# Minibinder design against an archaeal ACT domain-containing protein

The target is an ACT domain-containing protein from unclassified Candidatus Bathyarchaeota, possibly just one domain of it.

Target sequence: MRFSMTLSLPDRPGQLLKALEPIAKNGGNIISIVHDRNKVSGEYALVSLIADFPSKESFRETRRELEGIGISVVKSEEVVAKEDLTVIVIGRFNLDKIVGRGLRIIDVELSNPSSEKPCMKLHVEVPKEDVKGFYNLLHELAEKEKALIITPV

Starting 91-residue minibinder: MSSISYQTLILFAARVAIKAALDNGDENKLYGADELDVEDSGDVKYLSVDPKRDGDYLIVTARISFKGRVYTLVSTFSEKENEVVRVRIRQ

The two are predicted to dock like this:
């Protein structure tokens, strides 16, 4: 599970290294660190980092340990990488059969809905790890309904 | 909780455009005078319905509340073809 964190550190040497210890101890794998030296408030500096943790509980424990050593977690959120996909479906297609796990339908445009071959333009946001499964589901459903799927690749 | 039915939204958008065409784009007849019965969904509420004529097309923009979410439905009725030629659903 990937998390984004903003830390408030005392602005002195070694404080970033001190912050990394609880992250490593709880199995955190650091992806990136950005140290914003221009956003110092008094004697504190802000550090933004992204790390992978084995579980949400390992992240919570890390947060508790950081607070316990005087490093404030100002902001945190889970990072889910997402893809914007555009799909064209020619023929009848039941949109409600698309499983909505992390799927967000942004825009649906249906042309000639009364014809024997309507055209649906589907714009969706899907977790990057689910893109292959989403295409597989689309092709399976389209085969059953005898519709044509057009994808960018 | 119940998932959103996009097929119901598509049918609703098409029905709104057909009704607007039958009422010659009279906004007052689109509100309050008729219930659009959305089978098995129950909780569709009109927020606005704005029919606009563009040549041989009647373009109906409806904002609705459906199961706690707001949708913008844009439907195009062709008076020349006497049918709905486009439906768009945006959140």
């Amino acid at each position: 599970m990937r998390f984004s964190m903003t830390l408030s550190l005392p602005d002195r040497p070694g404080q970033l290294l001190k912050a990394l210890e609880p992250i490593a101890k709880n199995g955190g794998n650091i992806i990136s660190i950005v140290h914003d030296r221009n956003k110092v408030s008094g004697e504190y500096a802000l550090v933004s980092l992204i790390a992978d943790f084995p579980s949400k509980e390992s992240f919570r424990e890390t947060r508790r340990e950081l607070e316990g050593i005087g490093i404030s977690v100002v902001k945190s959120e889970e990072v889910v990488a997402k893809e914007d996909l555009t799909v064209i479906v020619i023929g009848r297609f039941n949109l409600d059969k698309i499983v909505g796990r992390g799927l967000r339908i942004i825009d649906v445009e249906l042309s000639n809905p009364s014809s024997e071959k309507p055209c649906m333009k589907l714009h969706v946001e899907v977790p990057k790890e689910d893109v292959k499964g989403f295409y597989n589901l689309l092709h399976e459903l389209a085969e059953k309904e005898k519709a044509l799927i057009i994808t960018p690749v | 909780m119940s998932s959103i039915s996009y097929q119901t939204l598509i049918l609703f958008a098409a029905r709104v455009a057909i009704k607007a065409a039958l009422d010659n784009g009279d906004e007052n007849k689109l509100y309050g005078a008729d219930e659009l019965d959305v089978e098995d969904s129950g909780d569709v509420k009109y927020l606005s319905v704005d029919p606009k004529r563009d040549g041989d097309y009647l373009i109906v923009t409806a904002r609705i509340s459906f199961k706690g979410r707001v949708y913008t439905l844009v439907s195009t009725f062709s008076e020349k073809e006497n049918e709905v030629v486009r439906v768009r659903i945006r959140q």

The site is a target strand running from R104 to S111, the loop after it, and a neighbouring patch around L95 and D96. The binder's fourth strand pairs with the target strand, while its first helix faces the patch.

Every structure and outcome here reflects a prediction, not a lab measurement. Each step edits the parent, meaning the best design so far. Edited positions always belong to the binder.

## Step 1: E to V at position 83, V to S at 84, R to H at 88

This variant's predicted binding is far weaker than the parent's, and it has no reliable placement on the target. In the parent, positions 83 and 84 only graze target S114 and P113, whereas R88 forms a salt bridge with target D107 and rests against E109. Histidine is shorter and mostly neutral, so losing that charge pairing may contribute. The starting design remains the parent.

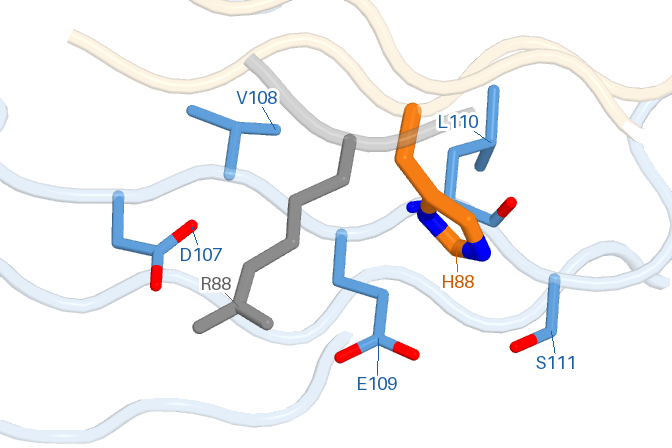
R to H at position 88, overlaid on the parent's pose beside target D107 to S111, with the old side chain gray, the new one orange and target residues blue. Throughout, dashed lines are the polar contacts of just the one model drawn; the text goes by what most predictions agree on, which may be fewer bonds.

## Step 2: Q to R at position 7, E to K at 83, V to I at 85, V to Y at 87

These edits sharply reduce predicted binding, leaving the pose uncertain. Binder Q7 normally hydrogen-bonds to the backbone of target F93 and lies against N94 and D96. The backbones of binder V85 and V87 pair with target N112 and L110. Larger side chains could crowd either region, but no single edit can be blamed.

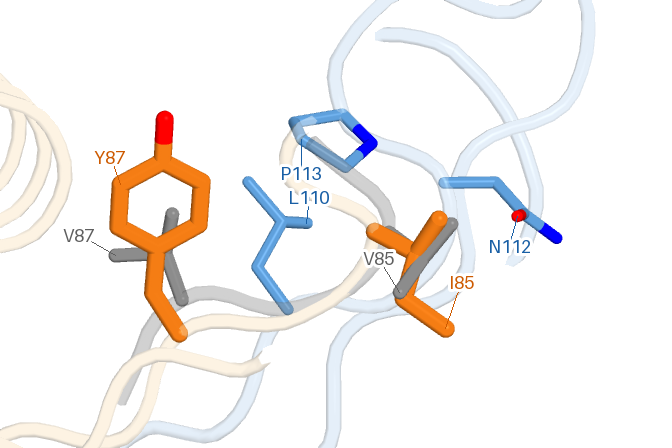
V to I at position 85 and V to Y at 87, with target L110, N112 and P113.

## Step 3: L to K at position 30, V to L at 84, R to K at 90

Assessed against the target, this variant shows a loss in predicted affinity. Position 30, in the second helix, makes no lasting target contact either way. Binder L84 still brushes target P113, and K90 lies against target D107 as arginine did, keeping the positive charge. These contacts do not explain the loss.

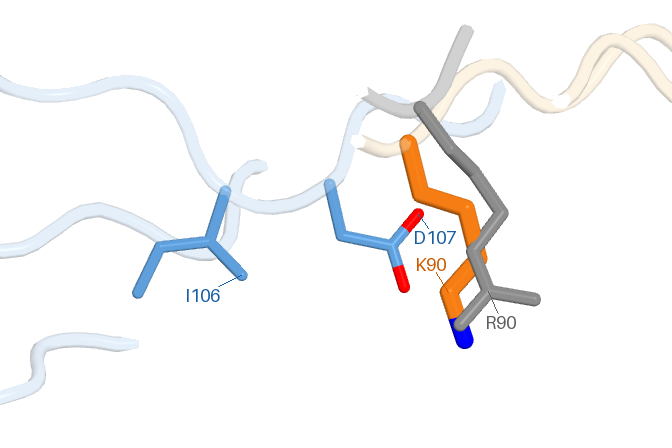
R to K at position 90, with target I106 and D107.

## Step 4: K to A at position 19, Y to V at 46, V to I at 84

Given these edits, the binder is expected to bind much worse, and its placement becomes unreliable. Binder K19 in the first helix and Y46 in the first strand have no persistent target contacts, and V84 only skims target P113. The interface offers little explanation, though removing a large aromatic side chain might unsettle the binder's own fold.

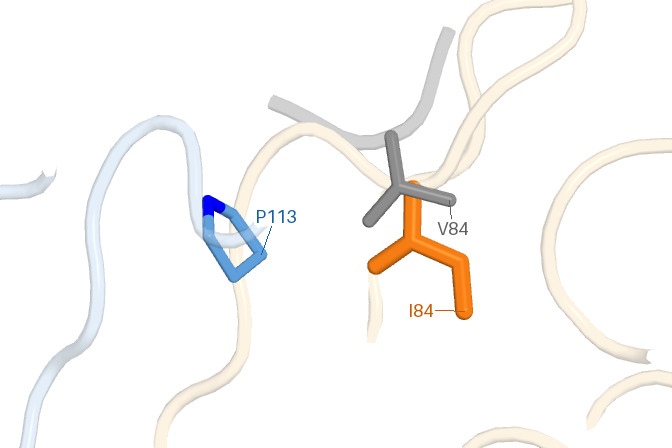
V to I at position 84, with target P113.

## Step 5: S to P at position 3, I to V at 4, E to F at 35, V to I at 87

Under this variant, the modelled interaction is favoured, and it becomes the parent. Binder I87 keeps the backbone hydrogen bonding to target L110. Isoleucine is β-branched like valine, which suits a strand, and adds a little nonpolar surface. Position 4 loses a faint contact with target D96, and loop positions 3 and 35 make no consistent contact. The gain belongs to the set as a whole.

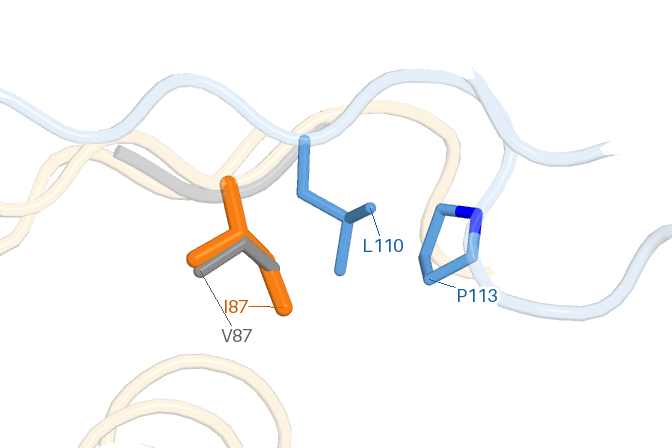
V to I at position 87, with target L110 and P113.

## Step 6: Q to E at position 7, I to L at 10, I to Y at 87, R to D at 88

This combination appears strongly unfavourable to predicted binding, and no dependable pose emerges. In this parent, Q7 lightly touches target D96, and R88 forms a salt bridge with target D107. Acidic replacements would put like charges together at both places. The other edits reshape binder I10 and I87, which both meet target L110.

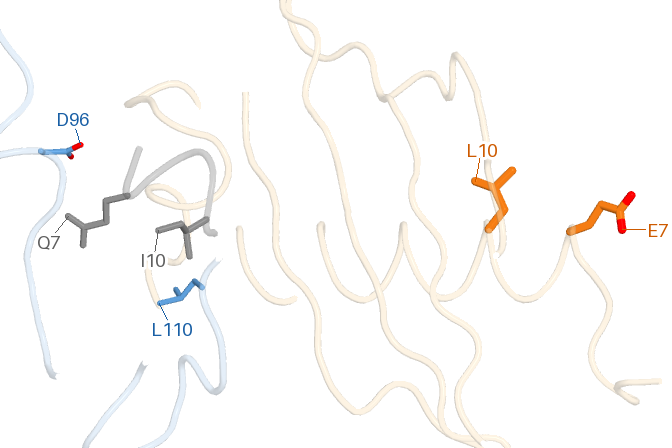
Q to E at position 7 and I to L at 10, overlaid on the parent's pose with target D96 and L110.

## Step 7: V to Q at position 85, I to K at 87

Computed binding is much weaker than the parent's, with no clear docking position. Both original residues pair through their backbones with the target, at N112 and L110. Glutamine and lysine can make the same backbone bonds, so the cost may lie in replacing compact, strand-favouring hydrophobic side chains with flexible polar ones.

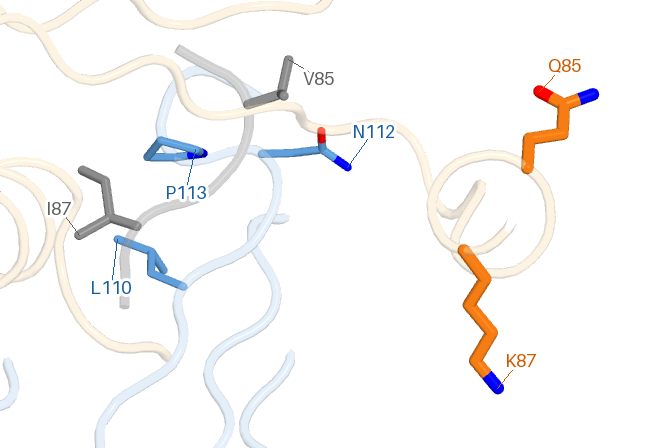
V to Q at position 85 and I to K at 87, overlaid on the parent's pose with target L110, N112 and P113.

## Step 8: V to D at position 84, V to F at 85

This pair greatly lowers predicted binding, and the binder cannot be placed with confidence. The parent's valines sit where the paired strands end, by target P113 and N112. Aspartate is a poor strand former and phenylalanine is much bulkier than valine, so either could disturb the pairing.

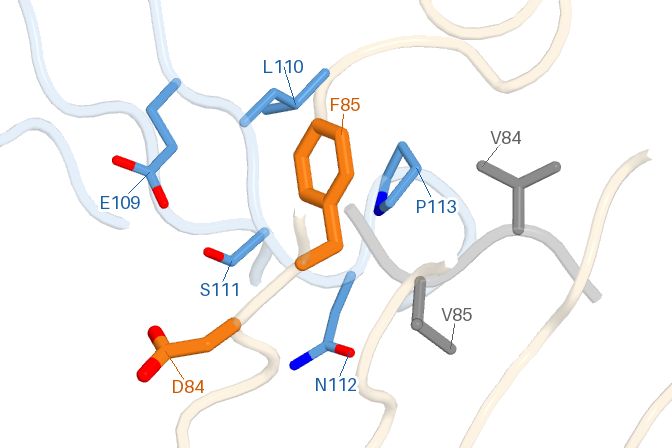
V to D at position 84 and V to F at 85, overlaid on the parent's pose with target E109 to P113.

## Step 9: G to S at position 32, R to F at 86

The result is a gain in predicted affinity, and both edits carry forward. Binder F86 gives up arginine's salt bridge with target E109 but still lies against that residue. Binder R88 now forms a salt bridge with E109 as well as D107. One reading is that the ring supplies packing while R88 takes over the charge pairing. S32, in the second helix, makes no stable target contact but could contribute indirectly.

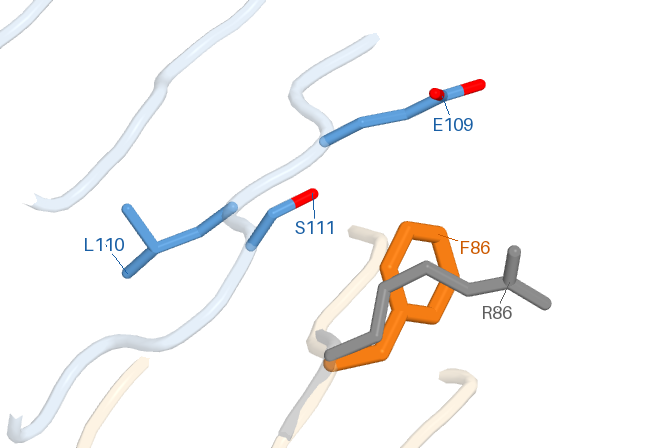
R to F at position 86, with target E109, L110 and S111.

## Step 10: P to K at position 3, Y to F at 6, I to L at 87, R to F at 88

With these edits, the binder is predicted to bind far worse and lacks a trustworthy pose. Binder Y6 nestles against target L95, I105 and V108, and phenylalanine keeps its ring but drops the hydroxyl. At position 88, phenylalanine cannot replace the salt bridges to target D107 and E109, a plausible cost. Position 87 also loses its β-branch, and position 3 had only grazed target V99.

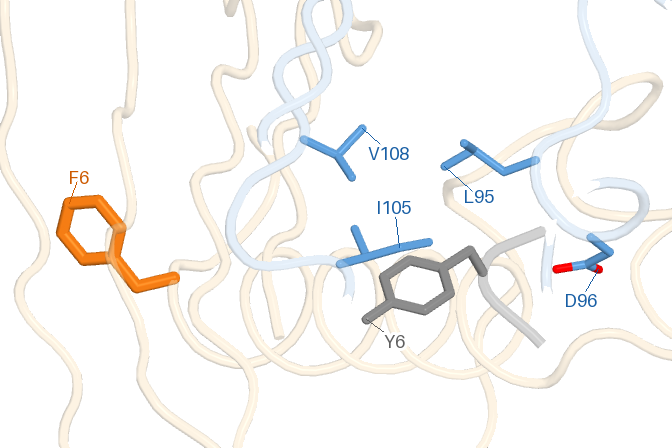
Y to F at position 6, overlaid on the parent's pose with target L95, D96, I105 and V108.

## Step 11: Y to K at position 6, V to F at 85

The modelled interaction is strongly disfavoured, and the pose is unresolved. Lysine brings a charge to the hydrophobic target patch that tyrosine covered. Phenylalanine again adds bulk opposite target N112, as in step 8. Either edit could account for the loss.

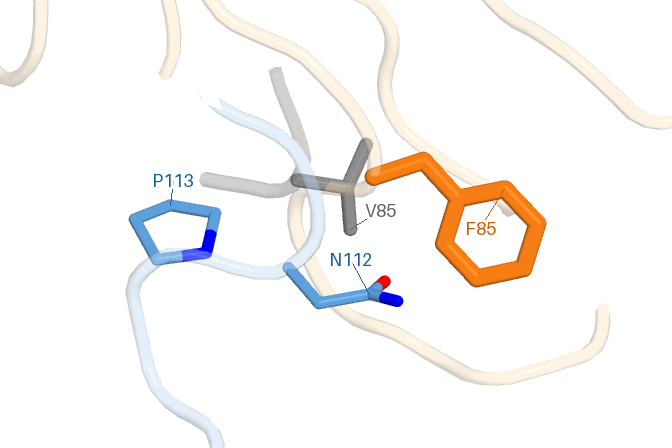
V to F at position 85, with target N112 and P113.

## Step 12: Y to W at position 6, I to L at 10, R to P at 88

These edits prove very unfavourable in the prediction, which finds no convincing placement. Tryptophan and leucine change the shapes presented to target L95, I105, V108 and L110. Proline removes the charge facing target D107 and E109 and tends to distort strands, so the result says little about tryptophan alone.

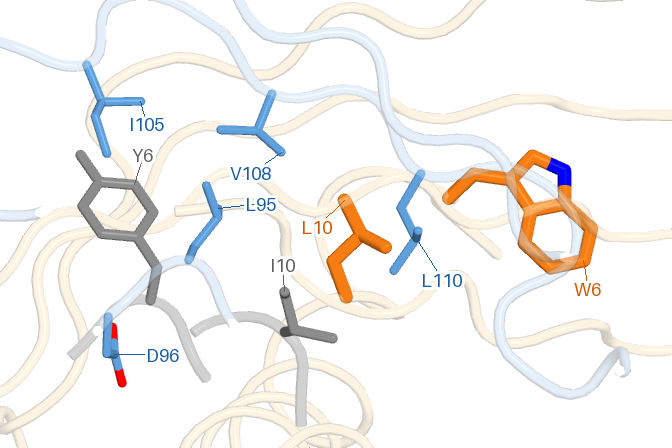
Y to W at position 6 and I to L at 10, overlaid on the parent's pose with target L95, D96, I105, V108 and L110.

## Step 13: Q to N at position 7, V to S at 85, I to L at 87, R to N at 88

Predicted binding falls far below the parent's, with the pose left in doubt. Asparagine shortens the side chain resting on target N94 and D96. Meanwhile, the binder's strand loses both β-branching and the arginine that pairs with the target's acids, which may together loosen it.

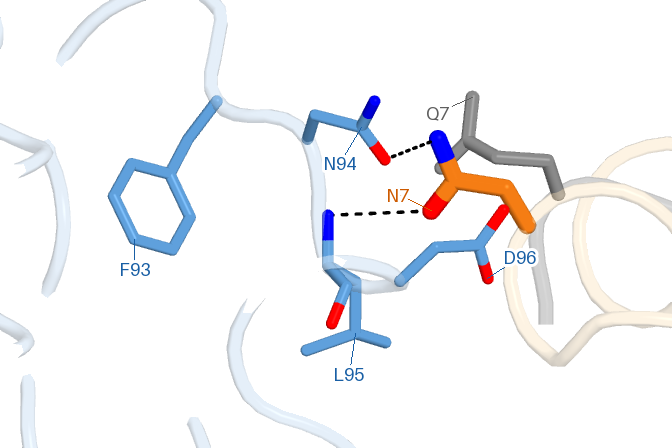
Q to N at position 7, with target F93 to D96.

## Step 14: I to S at position 89, R to N at 90

This pair cuts computed binding heavily and yields no settled pose. Binder I89 pairs through its backbone with target V108, and R90 lies against target D107. Smaller polar residues probably support this end of the strand less well, and asparagine offers the aspartate no opposite charge.

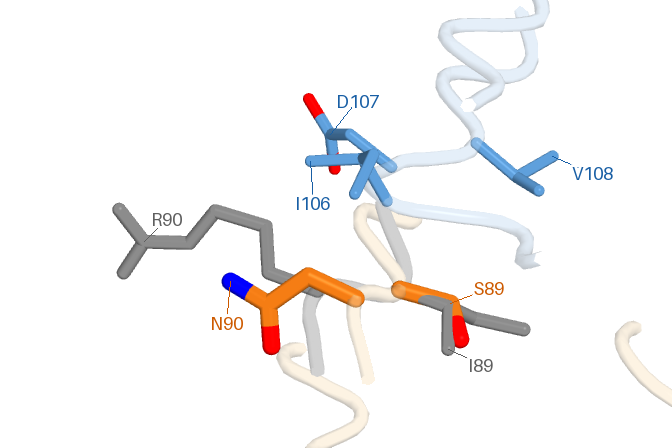
I to S at position 89 and R to N at 90, with target I106, D107 and V108.

## Step 15: L to K at position 11, L to R at 22, Y to F at 71

This variant gains predicted affinity and becomes the parent. Positions 11 and 22 in the first helix and 71 in the third strand make no sustained target contact, before or after. However, binder Q7 gains a hydrogen bond to the backbone of target L95. A small shift of the helix could be responsible, though the contacts do not show which edit matters.

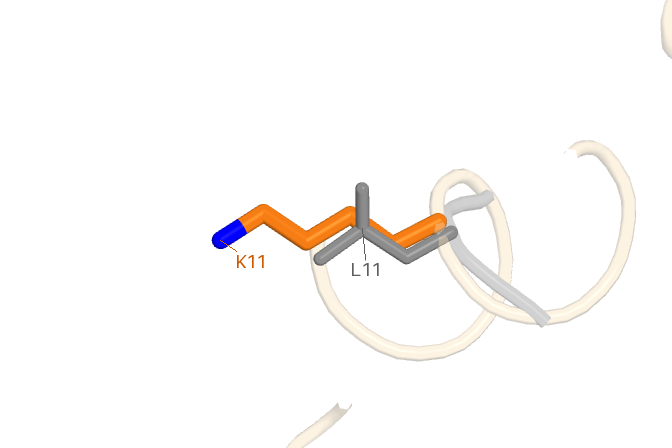
L to K at position 11, with no target residue near enough to draw.

## Step 16: S to K at position 5, R to H at 88, I to L at 89

Given these edits, the binder is expected to bind far worse. Binder K5 only brushes target D96, where serine made a hydrogen bond. H88 still touches target E109, but the salt bridges to D107 and E109 are gone. L89 keeps its backbone pairing with target V108, yet binder Y6 loses contact with V108, and Q7 loses its bond to target L95. Both the helix and the strand therefore seem to lose grip.

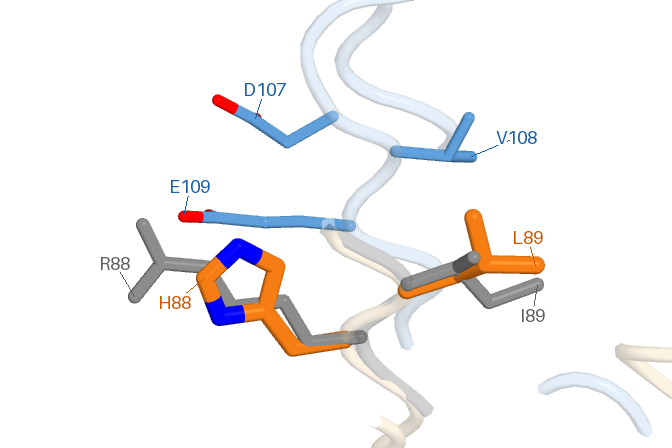
R to H at position 88 and I to L at 89, with target D107, V108 and E109.

## The resulting design

The best design comes from step 15 and also carries the edits of steps 5 and 9. Its predicted binding is far better than the starting design's, and its modelled interface is confident.

Final sequence: MSPVSYQTLIKFAARVAIKAARDNGDENKLYSADFLDVEDSGDVKYLSVDPKRDGDYLIVTARISFKGRVFTLVSTFSEKENEVVFIRIRQ

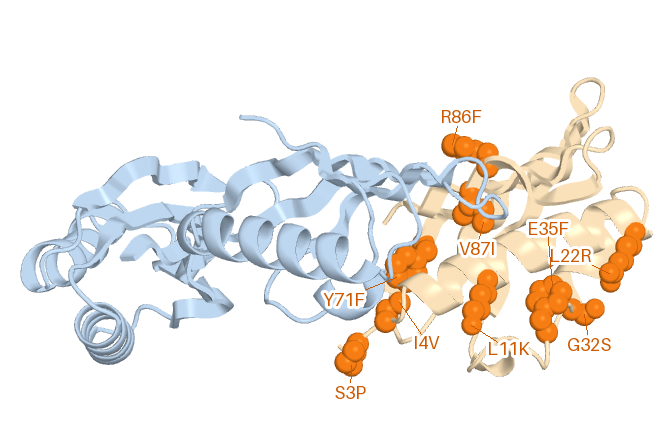
The final complex, with the target pale blue, the binder pale orange and side chains that differ from the start as orange spheres.

## What the target wants

The predictions favour a binder strand whose positions 85, 87, 89 and 91 pair by backbone with target N112, L110, V108 and I106. Compact, β-branched side chains suit it: V85, I87 or V87, and I89. Between them, binder R88 matches the charges of target D107 and E109, with F86 against E109 and R90 against D107.

Around the first helix, the favoured arrangement has binder Y6 and I10 covering the hydrophobic target residues L95, I105, V108 and L110. Neutral, polar S5 and Q7 supply hydrogen bonds to target D96 and the neighbouring backbone.

The predictions argue against replacing binder R88 or Y6, putting aromatic or polar residues at 85 or 87, shrinking I89, or setting acids opposite the target's acids. Even conservative swaps at interface positions appear in losing variants. Because every step combines edits, these preferences are inferred from patterns and do not establish the effect of any single residue.